# Substitutions in a minibinder against an archaeal thioredoxin

Our starting design was a helical minibinder of 79 residues, which sat against an archaeal thioredoxin using its first two helices and the loop between them.

The target: MERLTGADFDGTKLSRDGTLAVTFSAKWCPYCRDFMAKFKTAELSVEKAMGDVTDEESALWDDFKLEVVPTLVLFRDGEAVWRRDGARHVGLNGADIDALRAAL

The starting binder: GNVKDVDFGGISPELAEDILQGIEVLYDHPERFPFAGDYSTMDEAADDIVRRFVGPDVSEEIKQKFRALFYERLRARQQ

Co-folded model of the target and the binder:
């Protein structure tokens, strides 16, 4: 699974074409670790990547207005077109992957 | 505090740093966690972070070591 950082974005614009499902995730977040295990093995019709926000100073925090991690975003030709923030007491789980599939 | 100076049993220094950073981020930016605000004390919060990374059977000794390192770092930041 590809790892993206702030260098791969200009604001919220991803510097690549195509459709990509990106989970914004930090190594220090146990909910991120739990969700990433599911996300990595999920069968999706689109490519997957991790948006690494382990660095608390990453511009991604402000640019995407990330509040809760993990956060799942679908990009089409570099534009964020669908988003699911982690829910309180839950984070993200298989139901959020199902919602992503429905949005494809 | 330096994670390399503490014996966390079989927990690697790299994992210990991730855990400690999680405790620090929960203190500094509780809004970034889906379960922020569920805890009565910072000790409870720190212990839950450790348990989520290491597992439910993590010893009280290991949890106490993480708490001690967190509070040591917090005191140093206020210098």
């Amino acid at each position: 699974m590809e790892r993206l950082t702030g260098a791969d974005f200009d604001g919220t614009k991803l510097s690549r074409d195509g459709t990509l499902a990106v989970t914004f995730s930090a190594k220090w977040c146990p909910y991120c670790r739990d969700f990433m295990a599911k996300f990595k093995t999920a069968e999706l019709s689109v490519e997957k990547a991790m948006g690494d926000v382990t660095d608390e100073e990453s511009a991604l925090w402000d640019d995407f207005k990330l509040e809760v991690v993990p956060t799942l975003v679908l990009f089409r030709d570099g534009e964020a077109v669908w988003r699911r923030d982690g829910a309180r007491h839950v984070g993200l789980n298989g139901a959020d992957i199902d919602a992503l599939r429905a949005a494809l | 505090g330096n994670v390399k100076d503490v014996d966390f049993g079989g927990i690697s220094p790299e994992l210990a740093e991730d855990i400690l950073q999680g405790i620090e981020v929960l203190y500094d930016h509780p809004e970034r966690f889906p379960f922020a605000g569920d805890y009565s004390t910072m000790d409870e919060a720190a212990d839950d972070i450790v348990r989520r990374f290491v597992g439910p059977d993590v010893s009280e000794e290991i949890k106490q070591k993480f708490r001690a390192l967190f509070y040591e770092r917090l005191r140093a930041r206020q210098q």

From the first helix, Q21 and V25 lay against target W28. In the loop, R32 and F33 also met W28, while P34 nestled among target Y31, V68, R88 and G91. From the second helix, I49, R52 and F53 gathered around target P30.

Every structure and effect here was computed, and none was measured. Each mutant was built on the best design so far, the baseline, and compared with it.

## F53Y

For predicted binding, F53Y was harmful. The phenylalanine had rested against target W28, P30 and R33, and with tyrosine the binder could not be placed reliably. Perhaps that snug site had no room for a hydroxyl. F53 stayed.

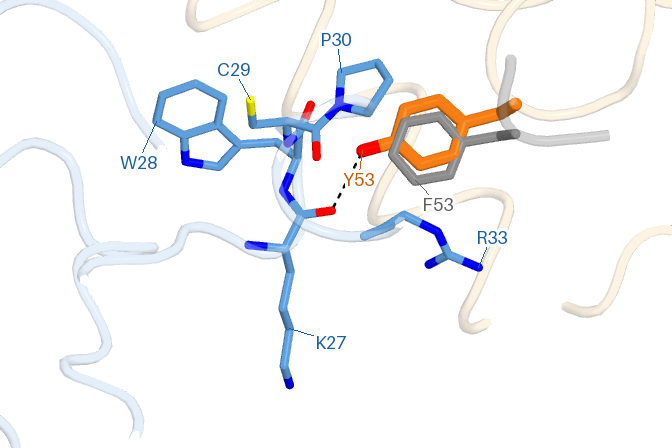
F53Y beside target W28, P30 and R33, with the old side chain gray, the new one orange and target residues blue. Only one of the repeated predictions is pictured each time, with dashes for its possible hydrogen bonds; the text follows the consensus of the predictions, so the two can differ.

## F35Q

Set against the baseline, F35Q came out superior in predicted binding and was carried forward. Both side chains leaned on target Y31 from the binder's loop, so the contacts did not explain the gain. A polar amide may simply have suited that spot better than a ring.

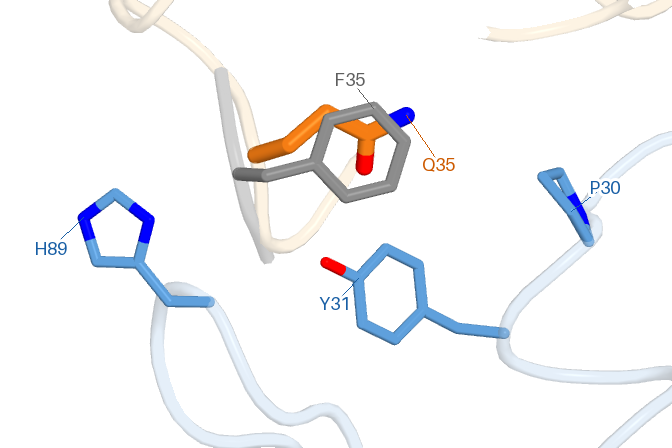
F35Q with target P30, Y31 and H89.

## D28V

Introducing D28V left the predicted affinity about the same, and it was not kept. The aspartate, in the first helix, had sat near the like charge of target E56. Valine removed that pairing but found no lasting contact of its own.

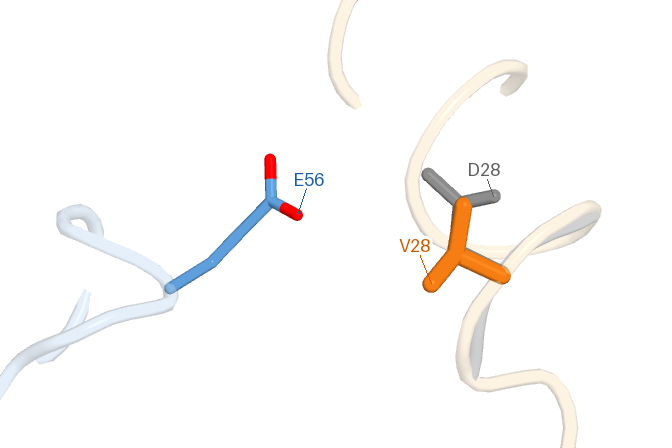
D28V near target E56.

## R52E

R52E appeared to impair modelled binding and was dropped. Arginine had touched target P30 and Y31 and hydrogen-bonded to Y31. Glutamate held only P30, and binder I49 lost its own contact with that proline. The shorter, acidic side chain probably could not span both rings.

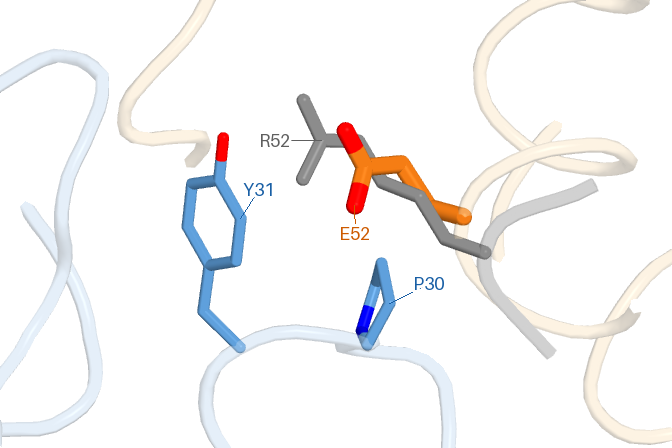
R52E with target P30 and Y31.

## L15E

With L15E in place, the binder was predicted to bind much as before. Leucine, in the first helix, had only grazed target R33, whereas glutamate formed a salt bridge with it. Such bridges often barely repay the cost of shedding water. The baseline stood.

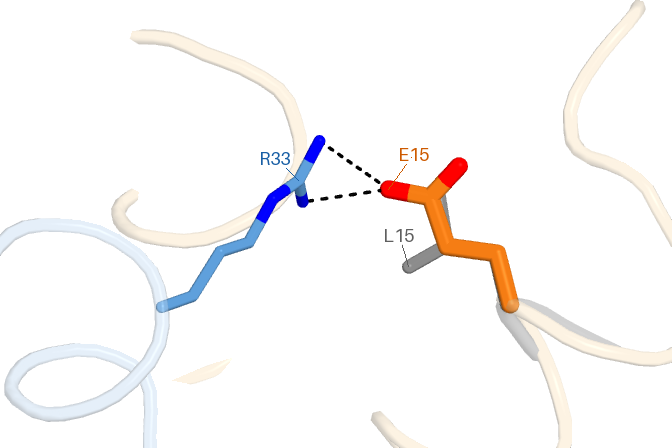
L15E beside target R33.

## P34M + Q35F

For computed binding, P34M + Q35F was very harmful and was discarded. Methionine kept the proline's neighbours and added target V69, but the backbone hydrogen bond to target H89 gave way to one with R88. Binder R32 lost target W28 and V69, and binder I49 lost target P30. F35 still met target Y31, but it undid an earlier gain, so methionine could not take all the blame.

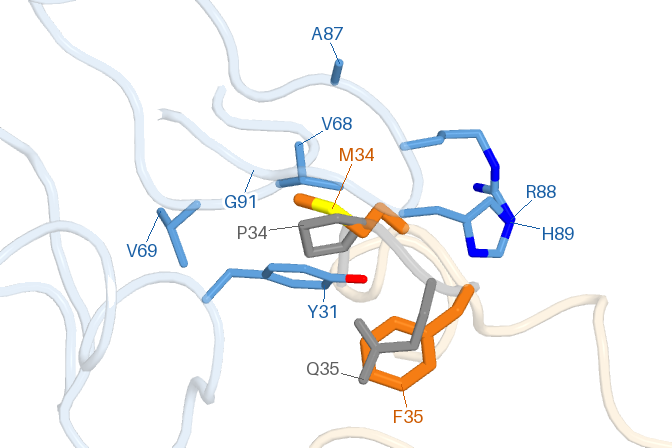
P34M + Q35F among target Y31, V68, R88 and H89.

## Q64R

Compared with the baseline, Q64R was indistinguishable in predicted binding and was set aside. Neither side chain at this third-helix position made sustained contact with the target.

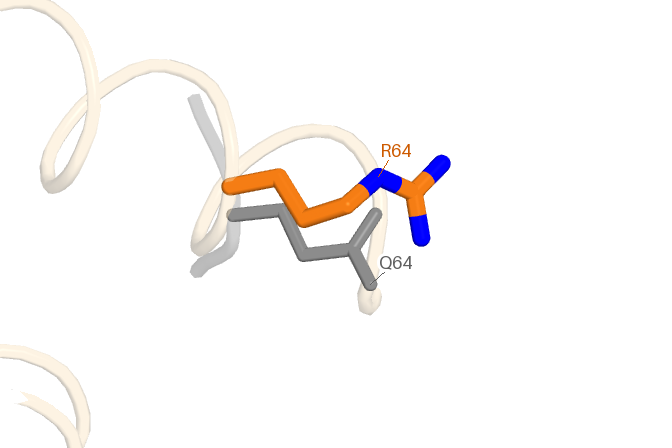
Q64R, with no target residue close enough to draw.

## D28E + R32A

Introducing D28E + R32A sharply lowered the predicted affinity, leaving no dependable placement, and neither was kept. Binder R32 had lain against target W28 and W61, its backbone bonded to that of V69. Alanine could hardly cover those rings, though glutamate also preserved the like charge near target E56, and the effects were not separated.

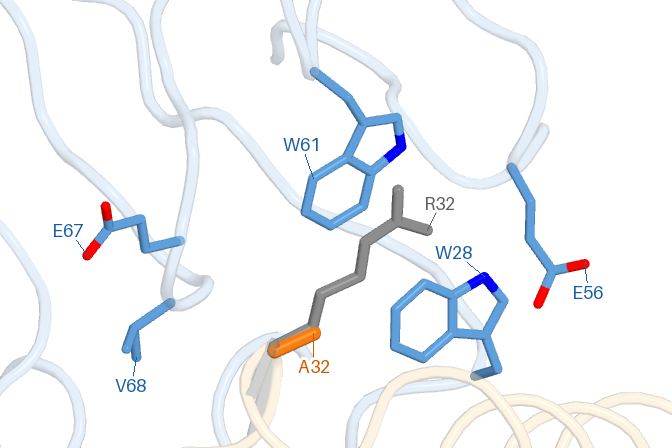
R32A with target W28, E56 and W61.

## D18N + Q78L

D18N + Q78L appeared to improve modelled binding, and both joined the baseline. In the first helix, asparagine touched target K27 just as aspartate had, while position 78, in the third helix, stayed off the interface. The contacts offered no explanation, and neither substitution could claim the credit alone.

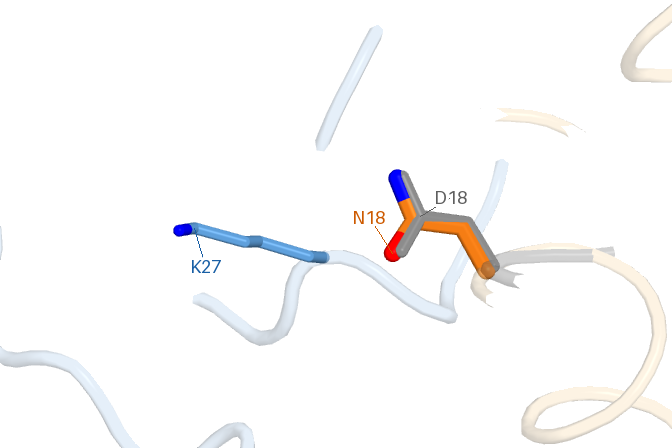
D18N beside target K27.

## N18F + F53V

With N18F + F53V, the binder was expected to bind far worse, so the baseline held. F18 still met target K27, but V53 kept only P30 and R33, losing W28, C29 and a backbone hydrogen bond to R33. Other backbone bonds shifted too. Valine was plausibly too small, although F18 may have contributed.

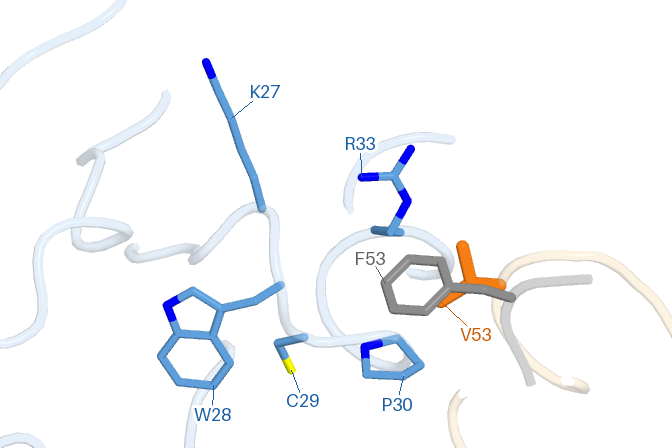
F53V with target W28, C29, P30 and R33.

## R32F + F33V

For predicted binding, R32F + F33V was severely harmful and was rejected. Both original loop residues had pressed against target W28, with R32 also hydrogen-bonding to the backbone of target E56. Phenylalanine could not supply that bond and valine offered less surface, but the mutant had no trustworthy pose to inspect.

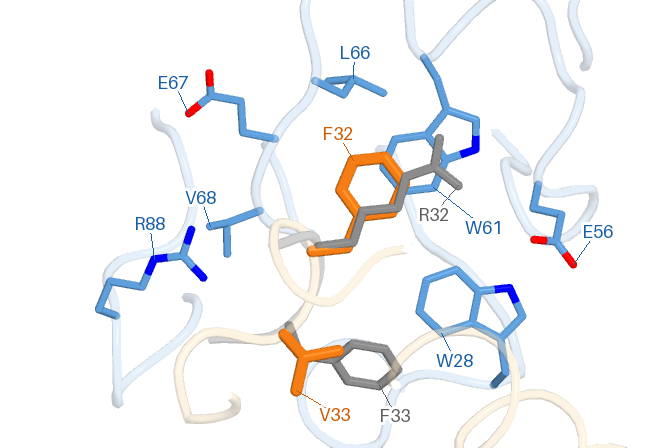
R32F + F33V laid onto the earlier pose, near target W28, E56, W61 and R88.

## V25L + P34L

Against the baseline, V25L + P34L proved far inferior in computed binding and was dropped. L25 touched target E56 as well as W28. L34 kept the backbone bond to target H89 but traded G91 for G86 and A87. Meanwhile, binder R32 and R52 lost their hydrogen bonds to target V69 and Y31, respectively. Either bulkier residue might have nudged the binder out of position.

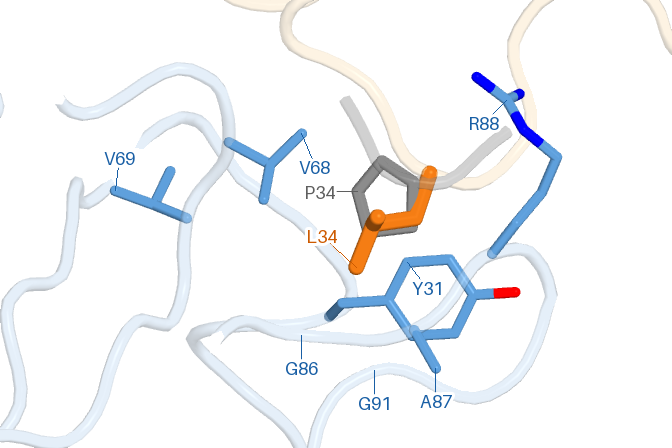
P34L among target Y31, V68, G86, A87 and R88.

## E31R + F53M

Introducing E31R + F53M greatly reduced the predicted affinity, and the pair was discarded. In the loop, R31 gained a salt bridge to target E67 but approached the like charge of R88. M53 no longer lay against target W28, C29 or R33, and binder R52 lost its hydrogen bond to target Y31. Repulsion, the missing ring or both could have been responsible.

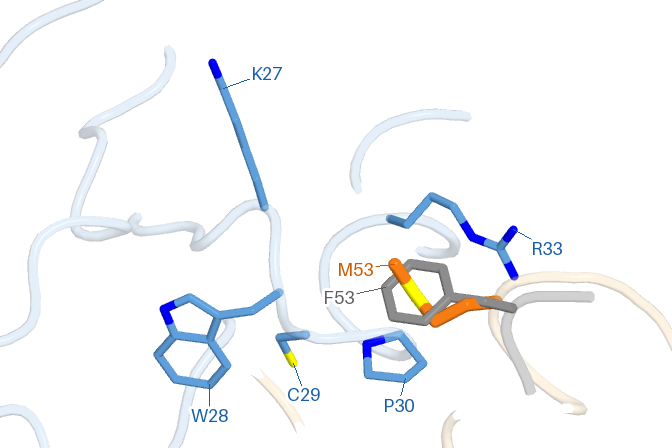
F53M with target W28, C29, P30 and R33.

## R32M

R32M appeared to impair modelled binding badly, and no convincing complex emerged. Arginine had combined contact with target W28 and W61 with a hydrogen bond to the E56 backbone. Methionine offered a long, flexible chain without the charged tip, which suggested that the tip mattered. R32 stayed.

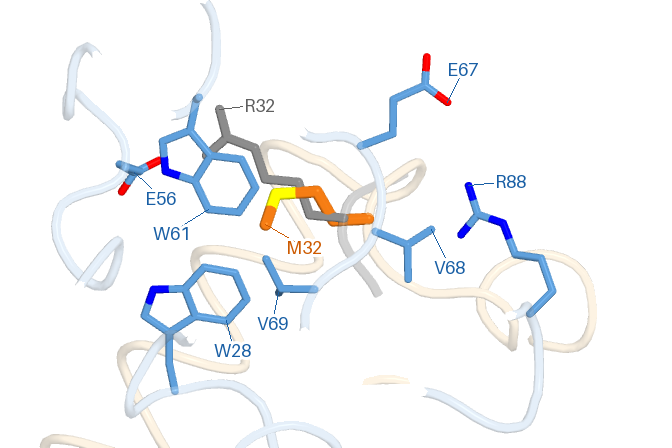
R32M laid onto the earlier pose, near target W28, E56 and W61.

## F33M + Q64R

With F33M + Q64R in place, the binder was predicted to bind far better, and this became the baseline. Methionine preserved the contact with target W28 and the backbone bond to R88, while binder Q21 gained a hydrogen bond to target E56. R64 remained off the interface and had been neutral alone on an earlier baseline. That pointed to M33, whose flexibility may have eased the fit around W28.

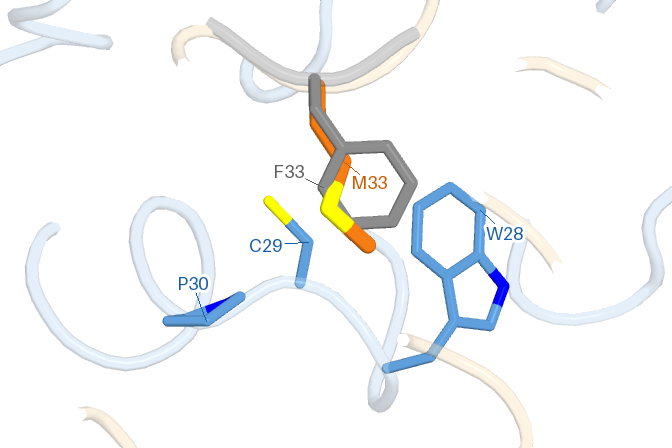
F33M beside target W28, C29 and P30.

## P30S + M33E

For computed binding, P30S + M33E was highly damaging, gave no reliable pose and was not kept. The binder's P30 had only brushed target R88, whereas M33 had rested on W28. A charge against that ring was probably costly, but losing proline could also have loosened the loop.

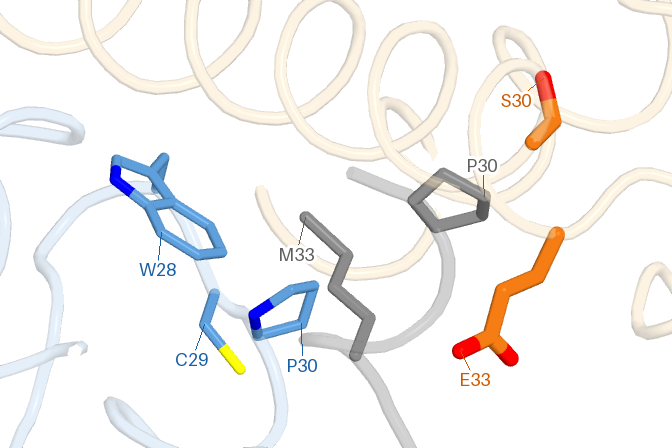
P30S + M33E laid onto the earlier pose, near target W28, C29 and P30.

## R32Y

Beside the baseline, R32Y was far inferior in predicted binding and was rejected. Its placement was uncertain. Tyrosine might seem a natural partner for target W28 and W61, but presumably could not reproduce arginine's charge and reach toward the E56 backbone.

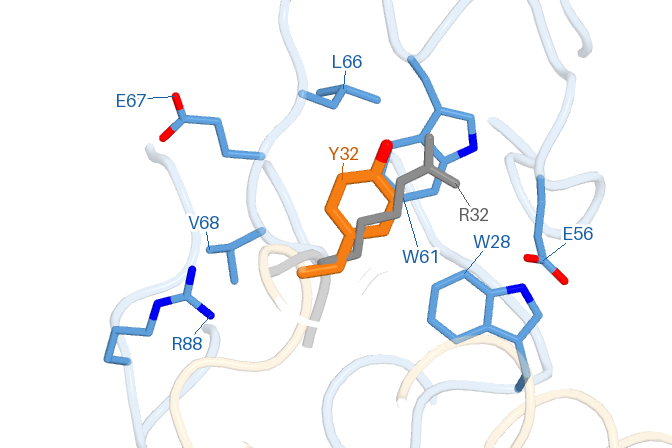
R32Y laid onto the earlier pose, near target W28, E56 and W61.

## R32N

Introducing R32N lowered the predicted affinity steeply, with no credible pose, and the baseline held. Asparagine could donate hydrogen bonds, but it was uncharged and probably too short to cross target W28 and W61 and reach E56.

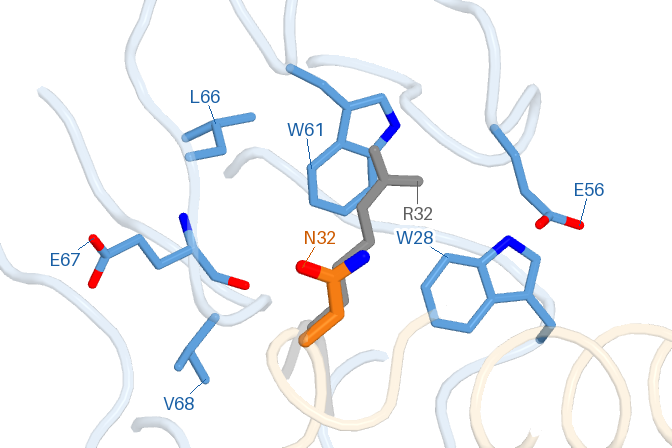
R32N laid onto the earlier pose, near target W28, E56 and W61.

## What this target wanted

The best design carried D18N + F33M + F35Q + Q64R + Q78L. It was predicted to bind far better than the start, with a confidently modelled interface.

Its sequence: GNVKDVDFGGISPELAENILQGIEVLYDHPERMPQAGDYSTMDEAADDIVRRFVGPDVSEEIKRKFRALFYERLRARLQ

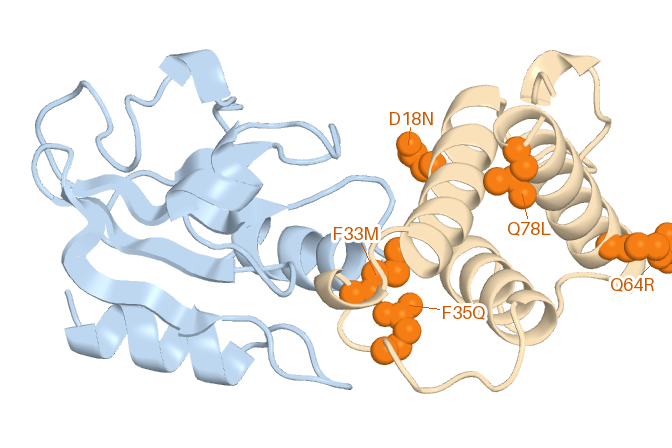
The final complex, with the target pale blue, the binder pale orange and side chains that differ from the start as orange spheres.

The predictions favored a binder fitted around target W28, P30 and Y31. Above all, they favored arginine at binder position 32, touching both tryptophans and bonding to the E56 backbone. They also preferred arginine to glutamate at 52, phenylalanine at 53 and glutamine over phenylalanine at 35. Flexible, nonpolar methionine at 33 and proline at 34 looked best too, though that evidence came from paired substitutions.

Adding a salt bridge at 15 or removing a like charge at 28 bought no predicted gain. The changes to avoid were replacing R32, reversing the charge at 52, adding a hydroxyl at 53 and, less certainly, removing the ring at 53, enlarging 34 or putting an acid at 33, against target W28.